Mutating a nanobody against a Pseudomonas GTP-binding protein

The target is a GTP-binding protein from Pseudomonas, possibly a single domain of it, with this sequence: MFSSWTWQQTATLNIERLRGWLQVLPSDVFRVKGLVVLAQSSSAHWLQHVGSRSQFLPATDEAMVNVSRLVFIARRGFDGWDALERGLQACKITEDERT

The starting nanobody, numbered sequentially along its chain as the target is: QVQLQESGGGLVQPGGSLRLSCAASGSDTVLDEMGWYRQAPGKQRELVAAIDVGQSANYADSVKGRFTISRDNAKNTVYLQMNSLKPEDTAVYYCTAIDFDAPKLYWGQGTQVTVSS

A model of the two together, with the target as the first chain:
């Protein structure tokens, strides 16, 4: 049995910070999946992260954009969700990056 | 393959109510997100409401306070309660579902909602 946590926000993420953060997730987090809105892209991207591998694929339907959504799958009893949320907040673009 | 079947559309007077339903078949797991988009003639398709497996909902500003989305995870079914309907709500309403594992966005065939005197 696994623990899971869903995060969704009207938020645009910096892809380089998100990629870097995914590489340093706790080992108890087995998988991350979702749909993310990325800076400097006209489309959202599907995200799959398993082990050390992250895949971003452009989503082809623009009607979906404006809400970033992630599902985290971890071992049963994982209690690090607050730290994960703080790391995600750090992946959000700043006002200076918004153009 | 996941298939989505909408029901509950129709003709209603301004101020009236309708309830849309959409059942997903062909998936043996709970879909990560279910929702509703709409498209009026000559306009782009727009998100109306979406709800994740944890029952967290998101709404377009134009429908907040009037529409309520809900889902039954056991039945893979999503509902849209539409109250205080206005002529500008006239559109084809499409059920959607997201499977992040596929990954894929699924669309229903659409159901017409017409709000007119």
């Amino acid at each position: 049995m696994f623990s899971s946590w869903t995060w969704q926000q009207t938020a645009t993420l910096n892809i380089e910070r998100l990629r870097g953060w995914l590489q340093v997730l706790p080992s108890d987090v087995f998988r991350v999946k979702g749909l993310v809105v990325l800076a400097q892209s006209s489309s959202a991207h599907w995200l799959q992260h398993v082990g050390s591998r992250s895949q971003f694929l452009p989503a082809t339907d623009e009607a979906m954009v404006n809400v970033s959504r992630l599902v985290f799958i971890a071992r049963r009893g994982f209690d690090g969700w607050d730290a994960l949320e703080r790391g995600l907040q750090a992946c959000k673009i700043t006002e200076d990056e918004r153009t | 393959q996941v298939q989505l079947q909408e029901s509950g559309g129709g003709l209603v007077q301004p101020g009236g109510s309708l309830r849309l339903s959409c059942a997903a078949s062909g998936s043996d797991t709970v879909l990560d997100e279910m929702g509703w988009y709409r498209q009026a003639p000559g306009k782009q398709r727009e998100l109306v409401a979406a709800i994740d497996v944890g029952q967290s909902a998101n709404y377009a500003d134009s429908v907040k306070g009037r529409f309520t989305i809900s889902r039954d995870n056991a039945k893979n079914t999503v509902y849209l309660q539409m109250n205080s309907l206005k002529p500008e709500d006239t559109a084809v309403y499409y059920c959607t579902a997201i499977d992040f594992d596929a990954p894929k966005l699924y669309w229903g065939q659409g159901t017409q909602v017409t709000v007119s005197s």

All structures and binding outcomes here are computational predictions, and none comes from an assay.

The first design is S56T+F100Y+K104Y, and its predicted binding is diminished relative to the starting nanobody, our initial template. The binder's F100, in CDR3, packs against the target's K33, G34, L35, W46, R69 and V71, and forms a backbone hydrogen bond to target Q48. Tyrosine keeps most of this but loses V71, perhaps because its hydroxyl fits poorly among nonpolar groups. In CDR2, S56T gives up a faint contact with target Q8, while CDR3 position 104 only grazes target W46 as either lysine or tyrosine. The three effects cannot be separated, and none of the mutations is kept.

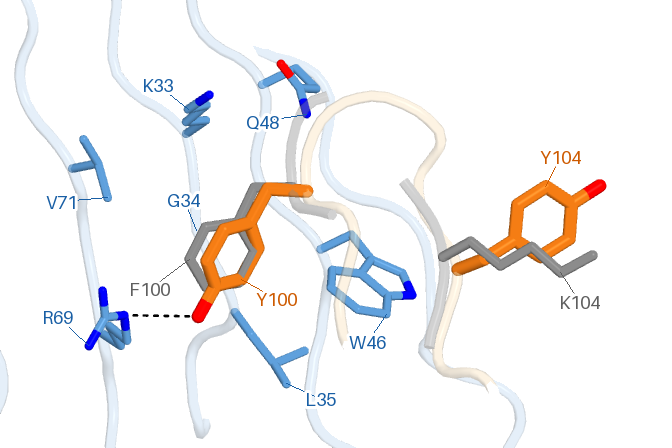
F100Y and K104Y near target K33, G34, L35, W46, Q48, R69 and V71, with old side chains in gray, new ones in orange and target residues in blue. Each close-up shows one of several predicted models, with close polar atoms joined by dashes; the description keeps to bonds found in a majority of the models.

Next is I98K+P103S, both in CDR3, whose predicted affinity comes out far behind the template's. In the template, I98 packs against the target's W46, M64 and R69, and P103 also rests on W46. The variant has no reliable bound structure, so its contacts cannot be read. Lysine would put a positive charge in a largely hydrophobic spot beside an arginine, a plausible source of trouble. The template is unchanged.

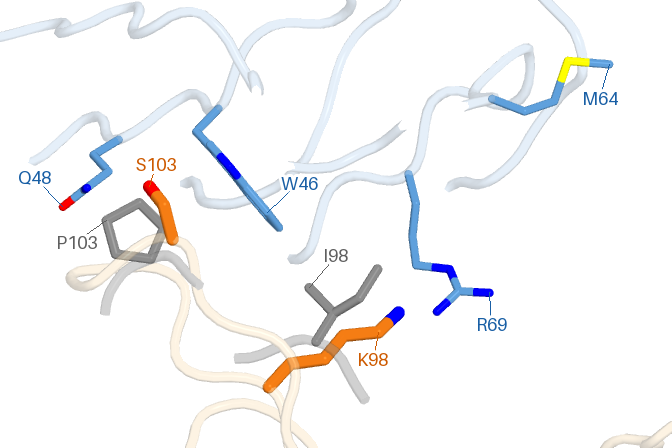
I98K and P103S with target W46, Q48, M64 and R69.

With P103S alone, computed binding strength seems level with the template's. Serine still packs on target W46 and adds a backbone hydrogen bond to it. Unlike proline, serine has a backbone NH to offer, though any gain may be offset by a more flexible loop. The mutation is not adopted, but its neutrality points to I98K as the main problem in the previous design.

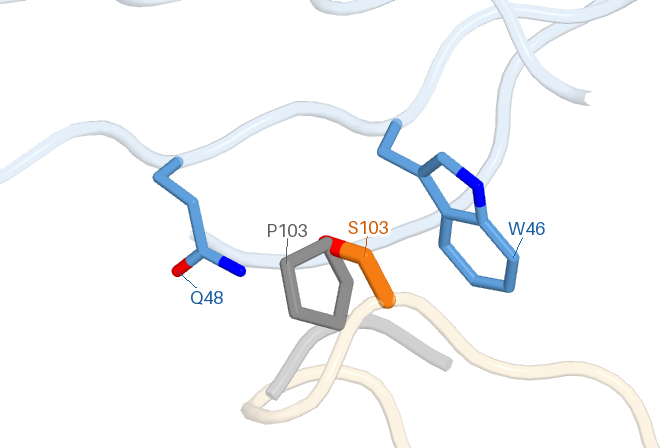
P103S beside target W46 and Q48.

For D32N+F100L+L105I, the calculations indicate that complex formation is disfavored relative to the template. The binder's D32, in CDR1, forms a salt bridge with target K33, whereas neutral asparagine makes no lasting contact. Leucine at 100 no longer reaches target L35 or R69. In CDR3, L105I keeps target W46 but trades D61 and M64 for L35 and E62. Elsewhere, binder W107 gains a hydrogen bond to target E62, and binder D101 loses its salt bridge to target R31. The lost charge pairs and aromatic ring may outweigh the gains, and the design is set aside.

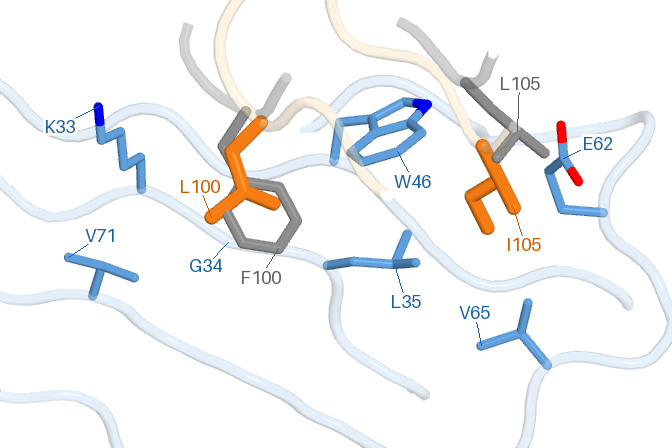
F100L and L105I among target K33, G34, L35, W46, E62, V65 and V71.

What N58W+L105A does to predicted binding, relative to the template, is improve it. In CDR2, N58 only brushes the target's Q8 and V67, while tryptophan packs against both. L105A goes the other way, reducing contacts with target W46, D61 and M64 to a light touch on W46. Binder F100 also loses its packing on target L35 and R69. The broad indole ring, well suited to covering a strand surface, is a tempting explanation for the gain, but neither mutation is tested alone. Both enter the new template.

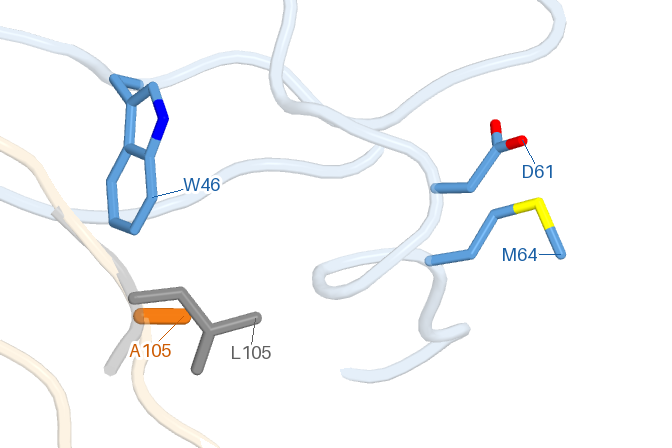
L105A with target W46, D61 and M64.

Summed up in a word, the prediction for D32Q+W58L+P103Q is neutral. Leucine at 58 still packs on target Q8 and V67, and glutamine at 103 packs on target W46 with an added backbone hydrogen bond. Glutamine at 32 keeps only a slight touch on target K33 in place of the salt bridge, and binder D101 loses its bridge to target R31. Meanwhile binder D52 packs on target T6, and binder F100 regains target L35 and R69. Gains and losses may be cancelling, and the template stays.

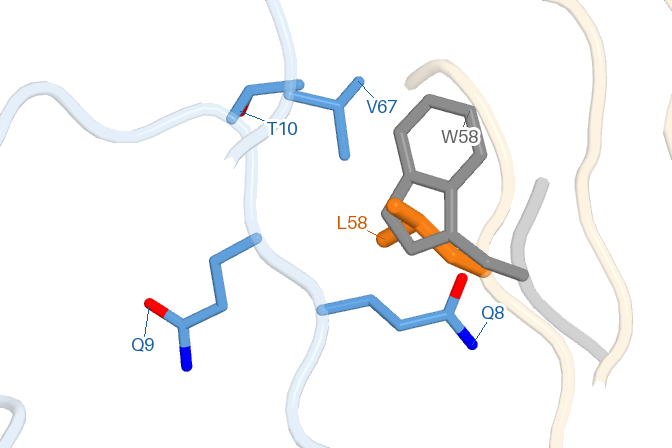
W58L with target Q8, Q9, T10 and V67.

In the mutant E33P+F100Y+A105P, predicted binding is greatly diminished. No trustworthy pose emerges, so we can only consider what the template stands to lose. Its E33, in CDR1, forms a salt bridge with target R69 that proline cannot make. The prolines at 33 and 105 may also distort their loops, and tyrosine alters the ring lodged against target W46 and V71. Any of these could contribute, and all are dropped.

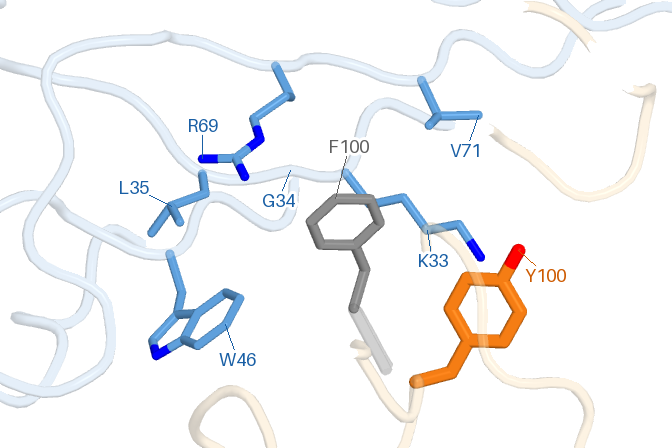
F100Y laid onto the earlier design's pose, with target K33, G34, L35, W46, R69 and V71.

The predicted affinity of the G54D variant, set against the template, comes out far behind. G54, in CDR2, has no stable contact with the target, and the variant cannot be placed with confidence, so contacts do not explain the result. One possibility is that the new aspartate is repelled by the binder's own D52, close by in the same loop. The template keeps its glycine.

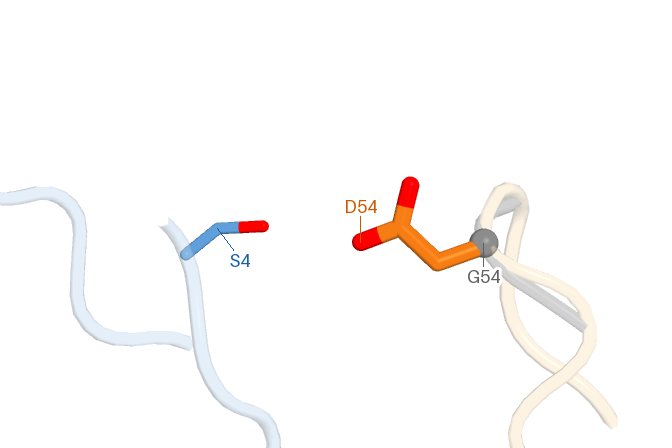
G54D laid onto the earlier design's pose, near target S4.

For F100L alone, modelled binding strength seems much lower than for the template. Leucine touches the same target residues as phenylalanine, namely K33, G34, W46 and V71, and keeps the backbone hydrogen bond to Q48. The list of partners therefore does not explain the drop. A smaller, nonaromatic side chain probably fills the site less completely, which shows that touching a residue and fitting well against it are different things. F100 stays.

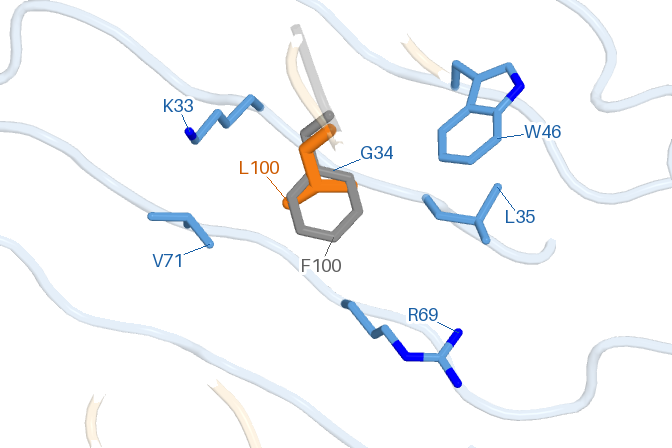
F100L with target K33, G34, L35, W46, R69 and V71.

The calculations indicate that D32S strongly disfavors complex formation compared with the template. The salt bridge to target K33 disappears, and serine makes no steady contact in its place. Charge probably matters here, though it may not be the whole story, since the design containing D32Q holds level. The longer glutamine still just reaches the lysine, and its companion mutations may compensate. D32 is retained.

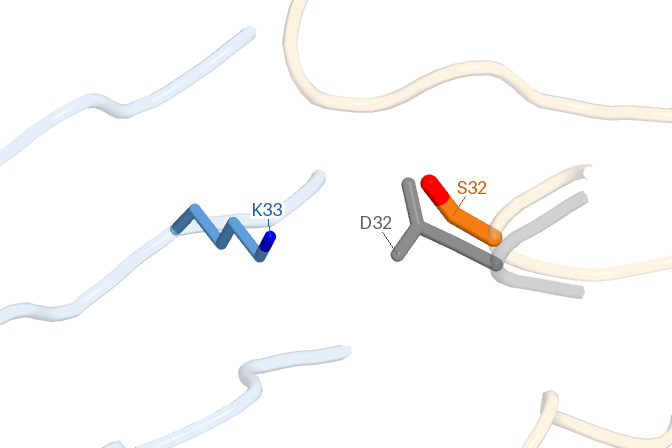
D32S beside target K33.

What D32S+P103L does to predicted binding is reduce it sharply from the template's level. The mutations replace the aspartate paired with target K33 and the proline resting on target W46, and the variant yields no dependable complex. Since D32S is very costly by itself, we learn only that leucine at 103 does not rescue it. Neither mutation is carried forward.

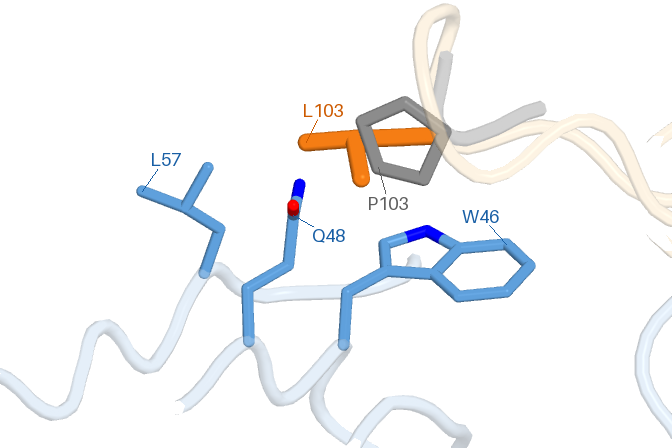
P103L near target W46, Q48 and L57.

For D52N+S56D+K104A, the one-word summary of the prediction is neutral. In CDR2, D52 hydrogen bonds to target T6, whereas asparagine only skims T6 and Q8. Position 56 moves from a faint contact with target Q8 to a backbone hydrogen bond, while binder W58 loses its packing on that same residue. Alanine at 104 grazes target W46 much as lysine does. CDR2 appears to exchange one set of contacts for another, and the template stands.

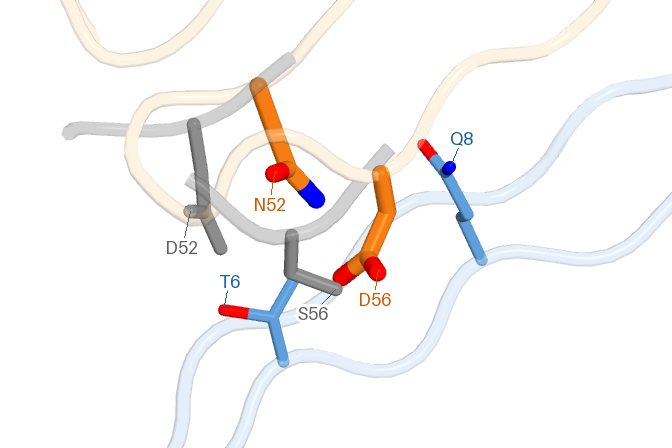
D52N and S56D with target T6 and Q8.

In the mutant D101N, predicted binding is severely diminished. The template's D101, in CDR3, forms salt bridges with the target's R31 and K33, and the variant has no convincing bound structure. Asparagine is nearly the same size and shape as aspartate, so this is a fairly clean test of charge. It suggests that this basic patch needs a carboxylate opposite it, and D101 is kept.

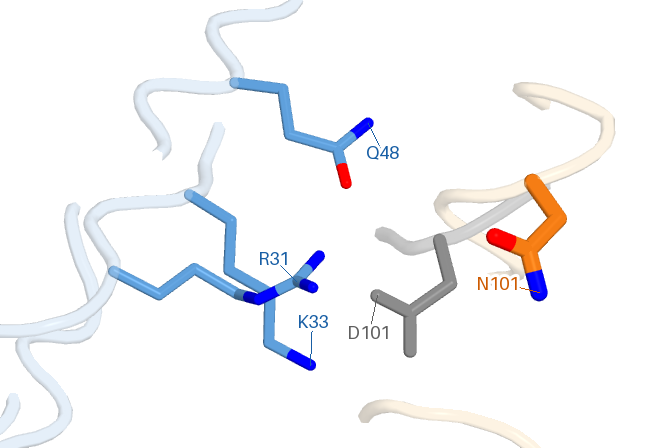
D101N with target R31, K33 and Q48.

The computed affinity of the V30I variant comes out even with the template's. Neither valine nor isoleucine at this CDR1 position holds a contact with the target, so the extra carbon presumably has nothing there to pack against. The mutation is not adopted.

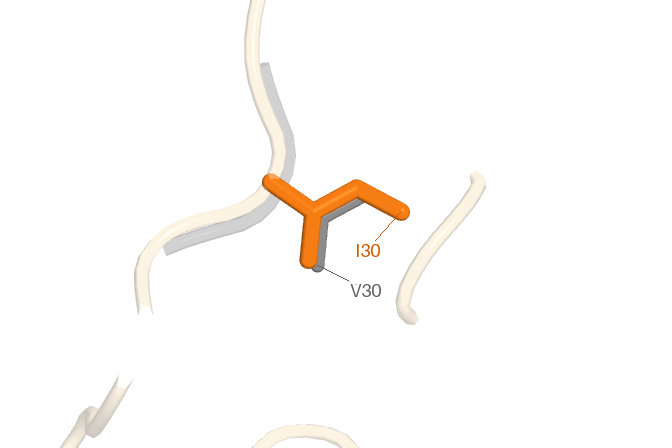
V30I, with no target residue close enough to be drawn.

Predicted binding strength for A50L seems higher than for the template. A50, in CDR2, makes only a marginal contact with target Q8, while leucine packs on target R69. Arginine has a long hydrocarbon stem, so it can accept a hydrophobic neighbor while its charged tip pairs with an acid. Binder D52 also gains packing on target T6, and binder D101 on target K33, suggesting a snugger fit overall. This single mutation earns the credit and joins the template.

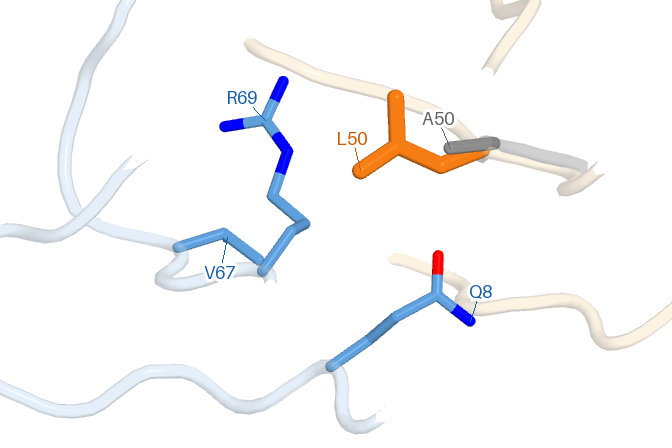
A50L with target Q8, V67 and R69.

For D52A+G54D+P103S, the calculations indicate that complex formation is favored over the template. Alanine at 52 still packs on target T6 but gives up the hydrogen bond, and D54 now makes one to T6 instead. Serine at 103 packs on target W46, as proline does. G54D fares very poorly alone, so context evidently matters. Removing D52 may relieve repulsion and let D54 take over its role, although L50 and S103 are also new since that test and no mutation is isolated here. All three are kept.

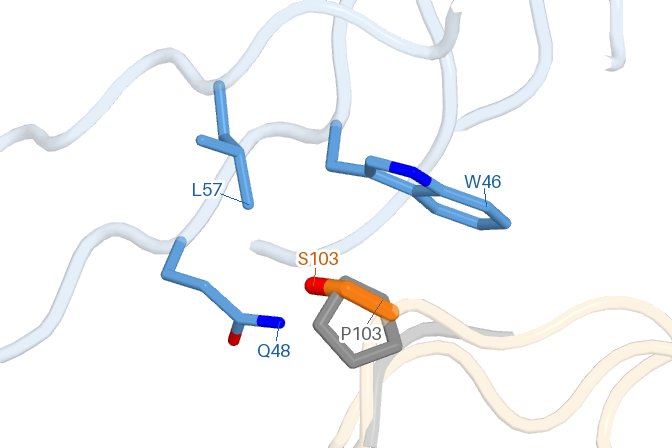
P103S with target W46, Q48 and L57.

This last design is the best overall, with a confidently modelled interface and predicted binding far better than the starting nanobody's. It carries A50L+D52A+G54D+N58W+P103S+L105A, and its sequence is: QVQLQESGGGLVQPGGSLRLSCAASGSDTVLDEMGWYRQAPGKQRELVALIAVDQSAWYADSVKGRFTISRDNAKNTVYLQMNSLKPEDTAVYYCTAIDFDASKAYWGQGTQVTVSS

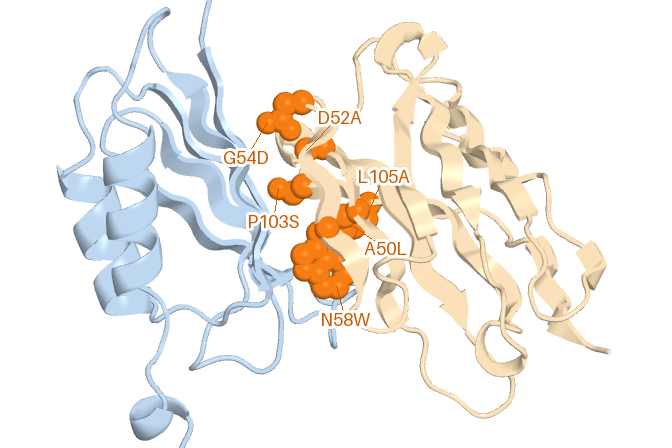
The whole final complex, with the target in pale blue, the binder in pale orange and side chains that differ from the start as orange spheres.

Against this target, the predictions favor a hydrophobic CDR3 anchor flanked by acids. Binder F100 sits against the target's K33, G34, W46 and V71, with nonpolar I98 also on W46. Binder D101 pairs with target R31 and K33, binder D32 with K33, and binder E33 with R69, though that last pair is never tested alone.

The predictions also favor fuller coverage by CDR2. That means binder L50 on target R69, a large hydrophobic residue at 58 on target Q8 and V67, and a hydrogen bond to target T6, supplied by binder D54 with alanine at 52. Binder position 103 accepts proline or serine, 30 accepts isoleucine, and 105 can be small, at least alongside W58.

The changes the predictions disfavor are leucine in place of the ring at binder position 100, neutralizing D101, serine at 32, and probably lysine at 98 or acids at both 52 and 54. Tyrosine at 100 and prolines at 33 and 105 also warrant caution, though they appear only in combinations.